# Fitting a helical minibinder to dephospho-CoA kinase

This site on bacterial dephospho-CoA kinase posed a problem of mixed chemistry. Leucines, valines and a phenylalanine lay among arginines and acidic residues, so a binder had to cover greasy surface while accommodating charges that are costly to remove from water. All structures here were modeled, and the effects on binding are computed estimates that no experiment has checked.

Target sequence: MLKVGLTGGIASGKSTVAAMLRELGAHLVDTDQLARRAVAPGSAGLAWIVKAFGPGVLGPDHGLDRARLRELVFNDPAQRQRLNQIVHPLVMDMVNEALARLERSEPAGVAVVDVPLLFEVGWQARFDCTVLVYAPPAVQQARLRVRDGVDAPAARAALAAQMPIADKRAQADFLVDNSGSLDETRKQVEGLWARLKGLTSSVTSRNKSEPS

Starting binder, 69 residues: MSDEPLSPEEVRRRAEWIVKERGFTREEFRSGSFAQSLYGFGFNEREATRVIARNAPLIEEIERLLEEQ

Predicted complex (target, then binder):
């Protein structure tokens, strides 16, 4: 099966493109959903976080107190790194498990792993190819202001605190420009899908060892 | 309730501590360090972006200090 990493920029419309790919037959893996499960009540991930940060990070429902954790790690770079070192491997293990199940049931399929910070976490080499859902920075800011009701300085600050979309564009194997109409986006996604389906034959031939 | 805005003095003090005492780098800032940590606690992309945007004064002061390096 082909393993595709899907990412985007802030307010670039990644969910729109993901939905279009799913309609065409892609098998979606949502890493936000997996991350939430990795630290759910009763999970090994939650136990590791409690061991590292103490039981004070738990709320009254025995789940993570997200507001308390946000305050703890937002102000301390070392605590941010400590958390990332716990959670990133757990989420990747869950992604690998999901991909292994899909490989067994859909060996000729296309799996699309939705990773919001794909390049920032350095996961690009873990996929057969990567797709960036693109919008220019001015479009990102305008959409974020409408979507979240934030002012222009706040929208700019949010973009500044992660990798510029131009740097993501330079690293991605494929690009879907979502700055125009839905029809324009859909045409690009249909063309992308045809290319991805063509790549599944190549990946199937290589999975046993470098057969070419 | 607990998300009252920081005073300008508190913003400056926290940003200076983060950059100068804790050694937070331009590379870490551009790598989305804040967003990555929020994802680790089960925030989705939209929630993480909103938290960062609501802390814009702190983010701006961190960015300013990093540019002085």
């Amino acid at each position: 099966m082909l393993k595709v990493g899907l990412t985007g920029g802030i307010a670039s419309g990644k969910s729109t493109v993901a939905a279009m790919l799913r309609e065409l037959g892609a098998h979606l893996v949502d890493t936000d959903q997996l991350a939430r499960r990795a630290v759910a009540p009763g999970s090994a991930g939650l136990a590791w976080i409690v061991k590292a940060f103490g039981p004070g990070v738990l709320g009254p429902d025995h789940g993570l107190d997200r507001a308390r954790l946000r305050e703890l790690v937002f102000n301390d770079p070392a605590q941010r790194q400590r958390l990332n070192q716990i959670v990133h491997p757990l989420v990747m293990d869950m992604v690998n498990e999901a991909l292994a199940r899909l490989e067994r049931s859909e060996p000729a399929g296309v799996a699309v792993v939705d990773v919001p910070l794909l390049f920032e976490v350095g996961w690009q080499a873990r996929f057969d190819c990567t797709v960036l859902v693109y919008a220019p920075p001015a479009v990102q800011q305008a959409r974020l202001r409408v979507r979240d009701g934030v002012d222009a300085p706040a929208a700019r600050a949010a973009l500044a605190a992660q990798m510029p979309i131009a740097d993501k564009r330079a690293q991605a194997d494929f690009l879907v420009d979502n700055s125009g109409s839905l029809d324009e986006t859909r045409k690009q996604v249909e063309g992308l899908w045809a290319r991805l389906k063509g790549l599944t034959s190549s990946v199937t031939s290589r999975n046993k060892s470098e057969p070419s | 309730m607990s998300d009252e805005p920081l005073s300008p003095e508190e913003v400056r003090r926290r940003a200076e501590w983060i950059v100068k005492e804790r050694g937070f780098t331009r590379e870490e800032f551009r790598s989305g360090s804040f967003a990555q940590s929020l994802y680790g606690f089960g925030f989705n992309e939209r929630e993480a972006t909103r938290v960062i945007a609501r802390n814009a004064p702190l983010i701006e002061e961190i960015e300013r200090l990093l540019e002085e390096q």

Each mutant was built on the baseline, meaning the best design so far, and compared with it. Mutations always refer to the binder.

## Helix 4 and the loop before it

R50K, in helix 4, left predicted binding about the same, and the baseline stood. Arginine had rested against the target's D148, and lysine did likewise. Both are long and positively charged, which probably made them similar neighbors for this aspartate.

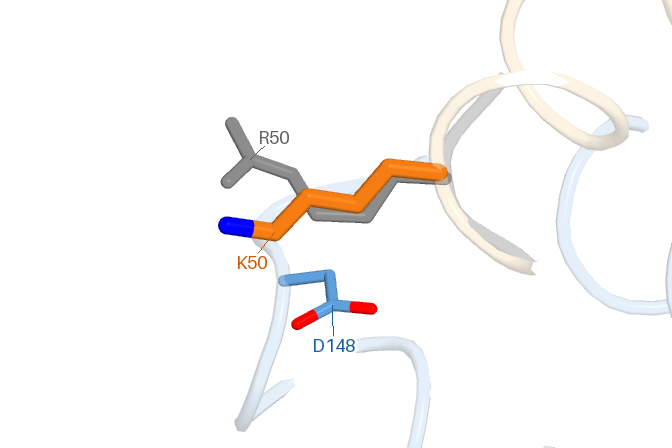
R50K beside target D148, with the old side chain in gray, the new one in orange and target residues in blue. Each close-up shows one of several predicted models, with close polar atoms joined by dashes; the text goes by what most predictions agree on, which may be fewer bonds.

F43Y, in the loop between helices 3 and 4, was predicted to strengthen binding and became the baseline. Phenylalanine had lain against the target's R66 and R70. Tyrosine kept the R66 contact and hydrogen-bonded to R70. An aromatic ring with a hydroxyl plausibly suited these arginines, which offer both carbon surface and polar groups. The gain came despite losses elsewhere, including a hydrogen bond from binder R14 to target N75.

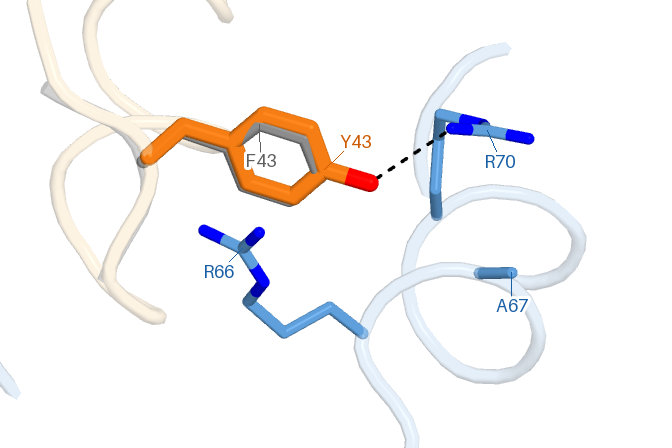
F43Y with target R66, A67 and R70.

E63D, late in helix 4, ranked worse and was dropped. Glutamate had formed a salt bridge with the target's R156, whereas aspartate made no lasting contact. The charge was unchanged, so the likely problem was reach: aspartate is shorter by one methylene group.

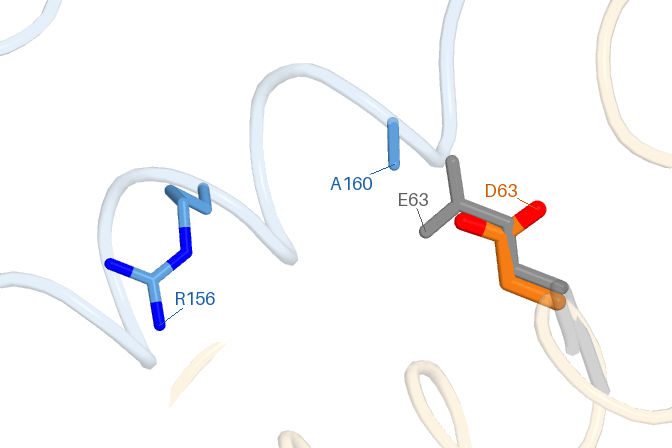
E63D with target R156 and A160.

The calculation favored N44S, in the loop before helix 4, and it joined F43Y in the baseline. Asparagine had only grazed the target's D32 and R36, and serine grazed D32 alone. These faint contacts did not explain the gain.

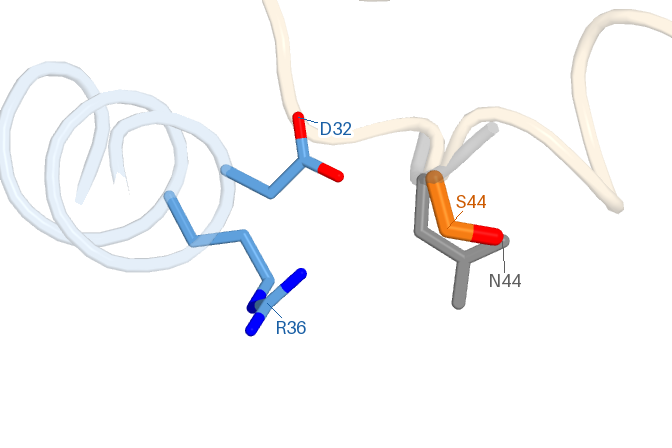
N44S near target D32 and R36.

## The faces of helices 1, 2 and 3

F29L, in helix 2, made no appreciable difference to predicted binding and was not kept. Phenylalanine had covered the target's A160 and A161, while leucine held only A161. A smaller hydrophobic side chain apparently sufficed on this alanine patch.

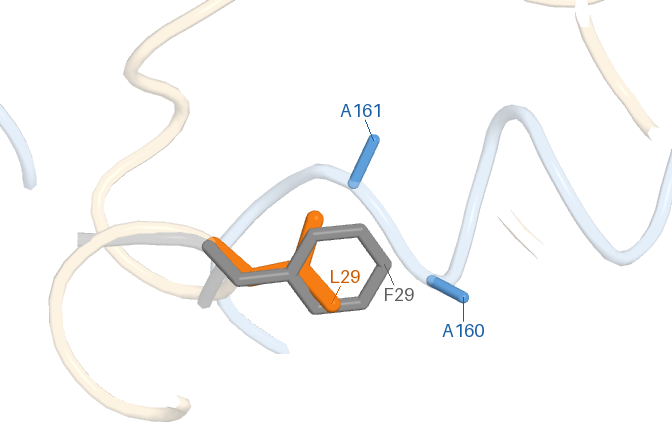
F29L with target A160 and A161.

G40Y, in helix 3, was expected to give a weaker binder and was set aside. Glycine had sat loosely near the target's A35, V39 and V87. Tyrosine reached target V87, H88, V91, V121 and W123 and hydrogen-bonded to the backbone of P116. That looked like a well-filled pocket, so the contacts alone did not account for the loss. The large ring may have been hard to accommodate without strain.

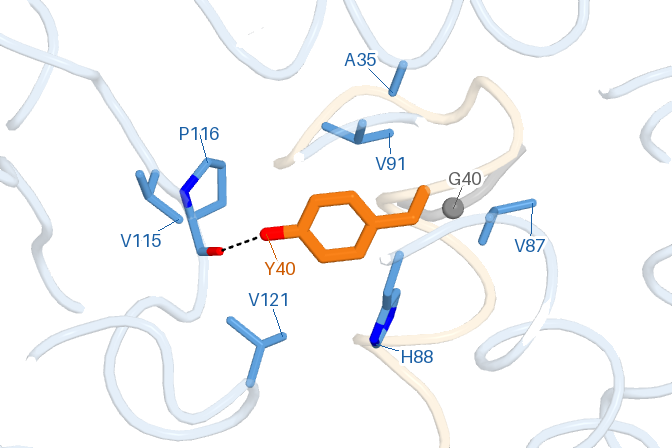
G40Y among target residues including V87, H88, V91, P116 and V121.

Combining F29T in helix 2 with E63I in helix 4 brought a large predicted loss, and neither was retained. Threonine gave up the phenylalanine's close fit on target A160 and A161, merely brushing A160 and Q162. Isoleucine could not form the salt bridge with target R156. The blame could not be divided, although E63D had already suggested that this bridge mattered.

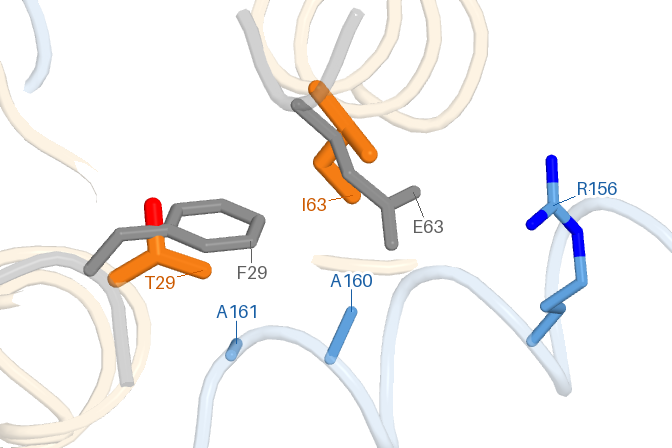
F29T and E63I with target R156, A160 and A161.

R14N, in helix 1, was strongly disfavored by the calculation and discarded. Arginine had leaned on the target's N75, which the shorter asparagine scarcely reached. Farther away, binder R46 lost its salt bridge with target D148 and its hydrogen bond to the R147 backbone. The size of the loss may therefore have reflected a wider shift in the interface.

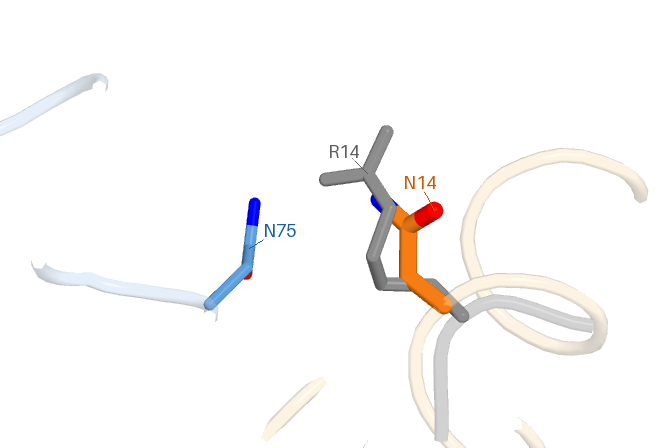
R14N beside target N75.

## Helix 3 and the start of helix 4

F34M together with G40Y, both in helix 3, ranked worse, leaving the baseline unchanged. Methionine preserved the phenylalanine's contacts with target F74 and R80. Tyrosine again entered the space that glycine left open, meeting target H88, V91 and V121 and bonding to the P116 backbone. Pairing it with methionine did not rescue G40Y.

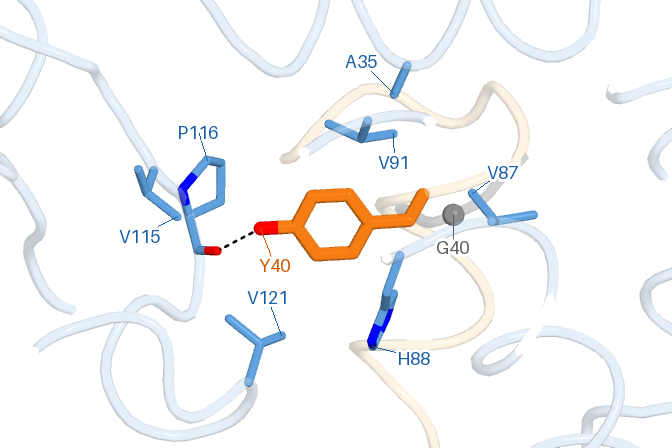
G40Y in the double mutant, with target residues including H88, V91, P116 and V121.

Pairing F34M with F41I, also in helix 3, was predicted to weaken binding, and the pair was dropped. Methionine again touched target F74 and R80. F41 had occupied a largely hydrophobic pocket formed by target L64, R66, L69, R70, V73 and L83, and isoleucine kept all but R70 and V73. This mutant alone could not show which mutation was responsible.

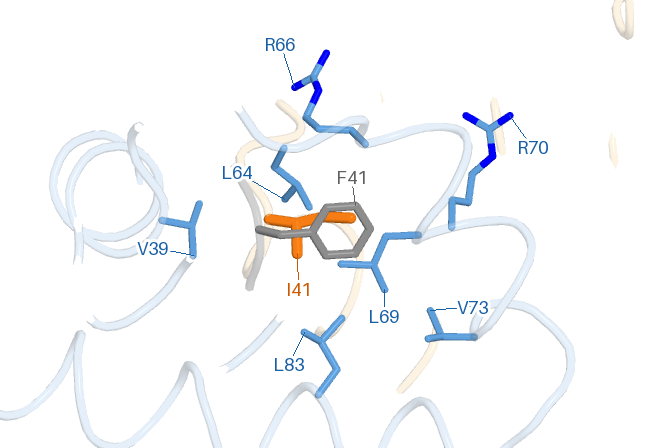
F41I among target residues including L64, R66, L69, R70, V73 and L83.

F34M by itself produced a large predicted loss and was rejected. Phenylalanine had spanned target F74 and R80, but here methionine touched only F74. A flat, rigid ring probably fitted between an aromatic residue and an arginine better than a flexible chain did. Both double mutants had kept the R80 contact and lost less, though they too fell below the baseline.

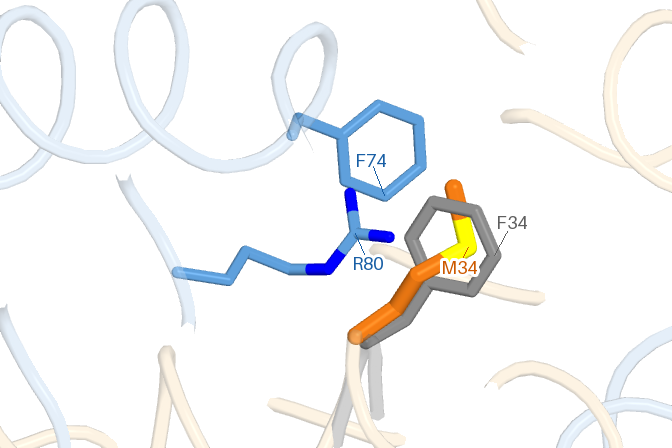
F34M with target F74 and R80.

E45M, at the start of helix 4, was disfavored and not carried forward. In the baseline, glutamate formed a salt bridge with the target's R147. Methionine instead settled against target P116 and L117, and binder Y39 gained hydrogen bonds to target T31 and the D32 backbone. These additions apparently did not repay the loss of a negative charge near the target's basic residues.

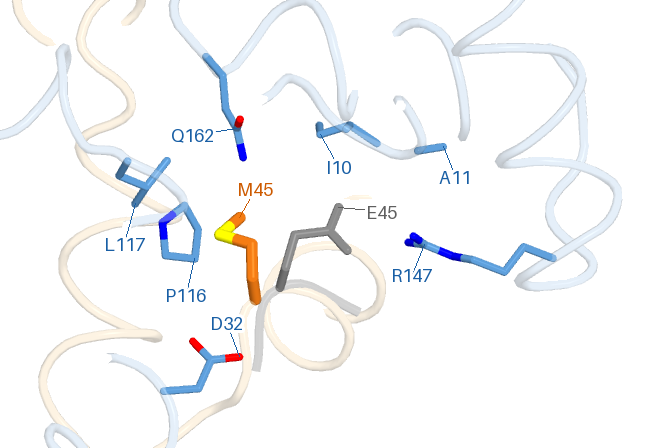
E45M with target residues including P116, L117 and R147.

S37G with F41I, both in helix 3, gave a predicted gain, and both entered the baseline. Serine had pressed against target R80, whereas glycine only skimmed R80, L83 and N84. Isoleucine retained the phenylalanine's pocket contacts except for target V73. Nearby, the backbone of binder S33 gained a hydrogen bond to R80, and binder L38 reached target F74. The smaller residues may have let the helix seat more snugly, but neither was tested alone, so the credit belonged to the pair.

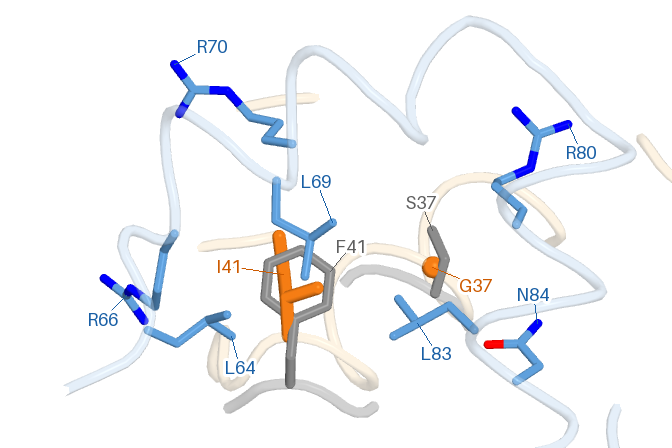
F41I and S37G with target L64, R66, L69, R70, R80, L83 and N84.

## Contacts around the arginines and the target's 160s loop

The mutant carrying L38V in helix 3 and R46H in helix 4 was expected to be a weaker binder and was not adopted. Leucine had touched target R70 and F74, while the shorter valine kept only F74. Histidine replaced arginine's contact with the like-charged target R147 by a hydrogen bond to D148. That seemed attractive, but binder R50 lost its salt bridge with D148, perhaps through competition. Either mutation could have caused the loss.

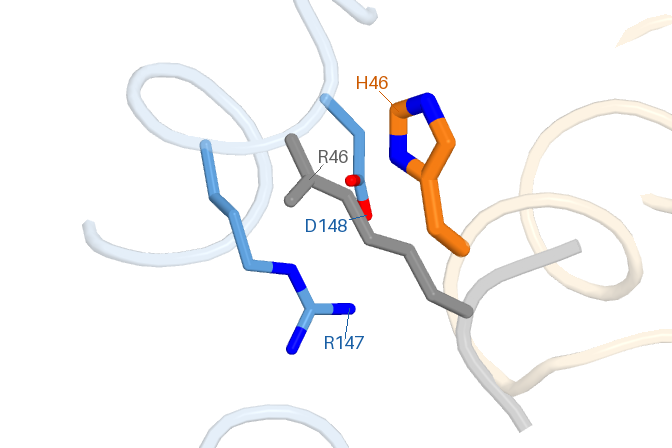
R46H with target R147 and D148.

D3Q near the N-terminus and G32L in the loop before helix 3 together ranked far worse, so the baseline stayed. Aspartate had hardly touched target R70, and glutamine found no stable partner. Leucine pressed against target E120 and Q162, which glycine had only approached, while binder F29 lost target A160. Hydrophobic bulk beside polar residues, or the loss of glycine's freedom in a turn, might have been costly, but D3Q could not be excluded.

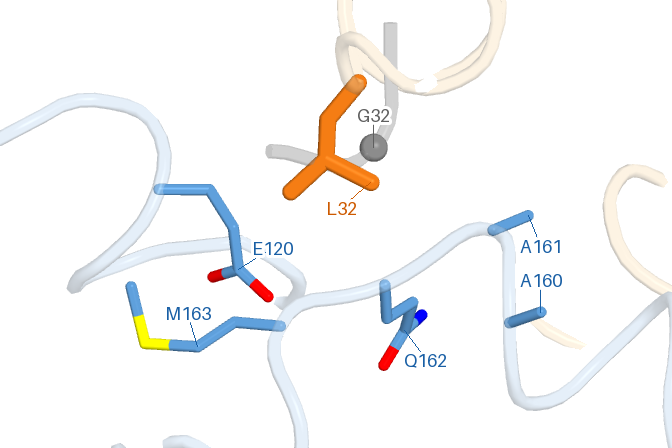
G32L with target E120, A160, A161, Q162 and M163.

The calculation disfavored F29H in helix 2 combined with Y43W in the loop before helix 4, and both were dropped. The more polar histidine made only slight contact with target A160, where phenylalanine had covered A160 and A161. Tryptophan lay against target R66 and R70 but lacked tyrosine's hydrogen bond to R70. The backbone hydrogen bonds from binder R30 to target M163 and binder G42 to target R66 also disappeared. Both mutations were plausible contributors.

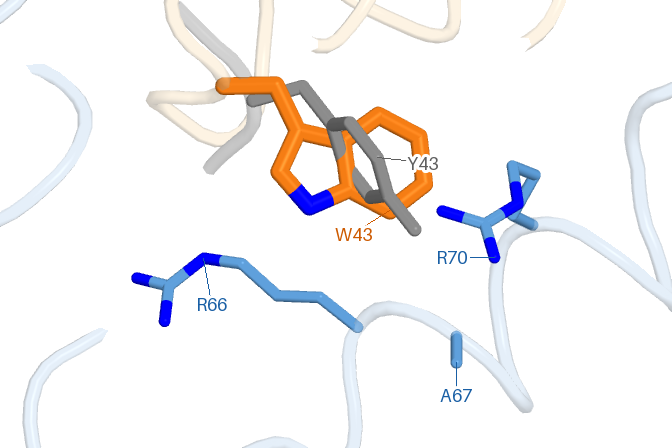
Y43W with target R66, A67 and R70.

Y43F in that same loop, with R46Y in helix 4, was predicted to weaken binding and was not kept. Restoring phenylalanine removed the hydrogen bond to target R70, undoing an earlier gain. Tyrosine at 46 lay against target D148, whereas arginine had contacted R147. As with R46H, the salt bridge from binder R50 to D148 vanished, suggesting that a ring here interfered with it, although neither mutant isolated that effect.

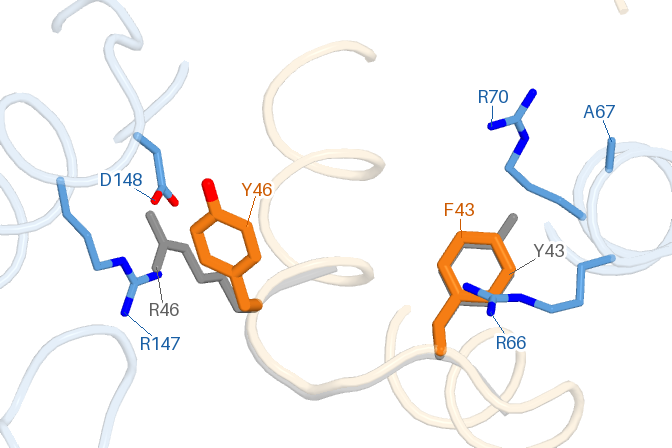
Y43F and R46Y with target R66, A67, R70, R147 and D148.

R30N in helix 2 with G37E in helix 3 was expected to bind much more weakly and was discarded. Asparagine kept the backbone hydrogen bond to target M163 but lost arginine's contact with P164 and salt bridge with D167. Glutamate, in place of glycine, reached target V73 and formed a salt bridge with R80. However, binder S33 and F34 both lost their hold on R80, so the new ion pair may have displaced a better arrangement. The separate costs remained unknown.

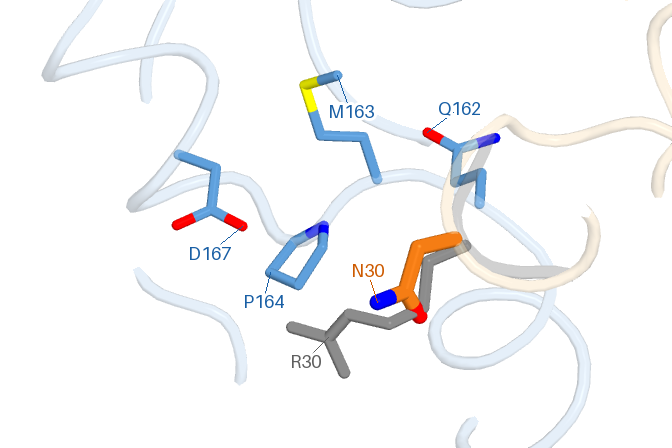
R30N with target Q162, M163, P164 and D167.

## The whole interface

The best design carried S37G, F41I, F43Y and N44S. It ranked far better than the starting binder, and its interface was modeled with confidence.

Final binder: MSDEPLSPEEVRRRAEWIVKERGFTREEFRSGSFAQGLYGIGYSEREATRVIARNAPLIEEIERLLEEQ

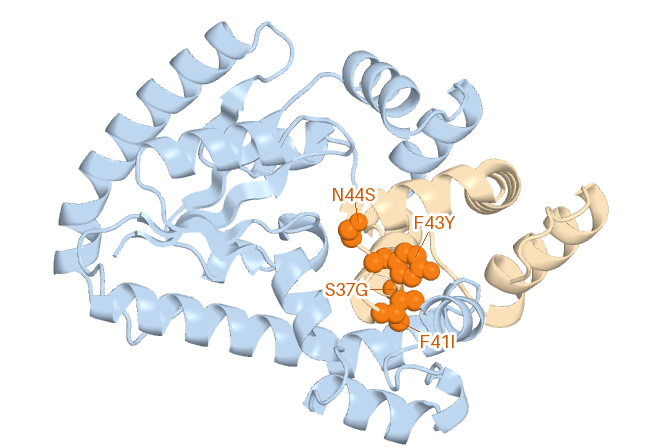
The final complex, with the target in pale blue, the binder in pale orange and side chains that differ from the start as orange spheres.

The predictions favored a hydrophobic helix 3 with small residues between its anchors. Binder F34 needed its ring against target F74 and R80, with L38 alongside, and I41 occupied the pocket lined by target L64, L69 and L83. Glycine was preferred to tyrosine at 40, and glycine at 37 was favored in combination with I41. In the following loop, the calculation preferred tyrosine at 43, hydrogen-bonded to target R70, and a small serine at 44. Either phenylalanine or leucine served at 29, on the target's alanine patch.

Around this core, the predictions favored long, charged side chains: binder R14 against target N75, E45 near target K14 and R147, and E63 reaching target R156. Position 50 accepted arginine or lysine beside target D148. Keeping binder R30 paired with target D167, along with R46 and G32, also looked prudent, though that evidence came only from double mutants. The changes to avoid, by these calculations, were shortening or neutralizing such charged residues, trading the ring at 34 for a flexible chain, and adding bulk at the interface glycines, even where it created new contacts.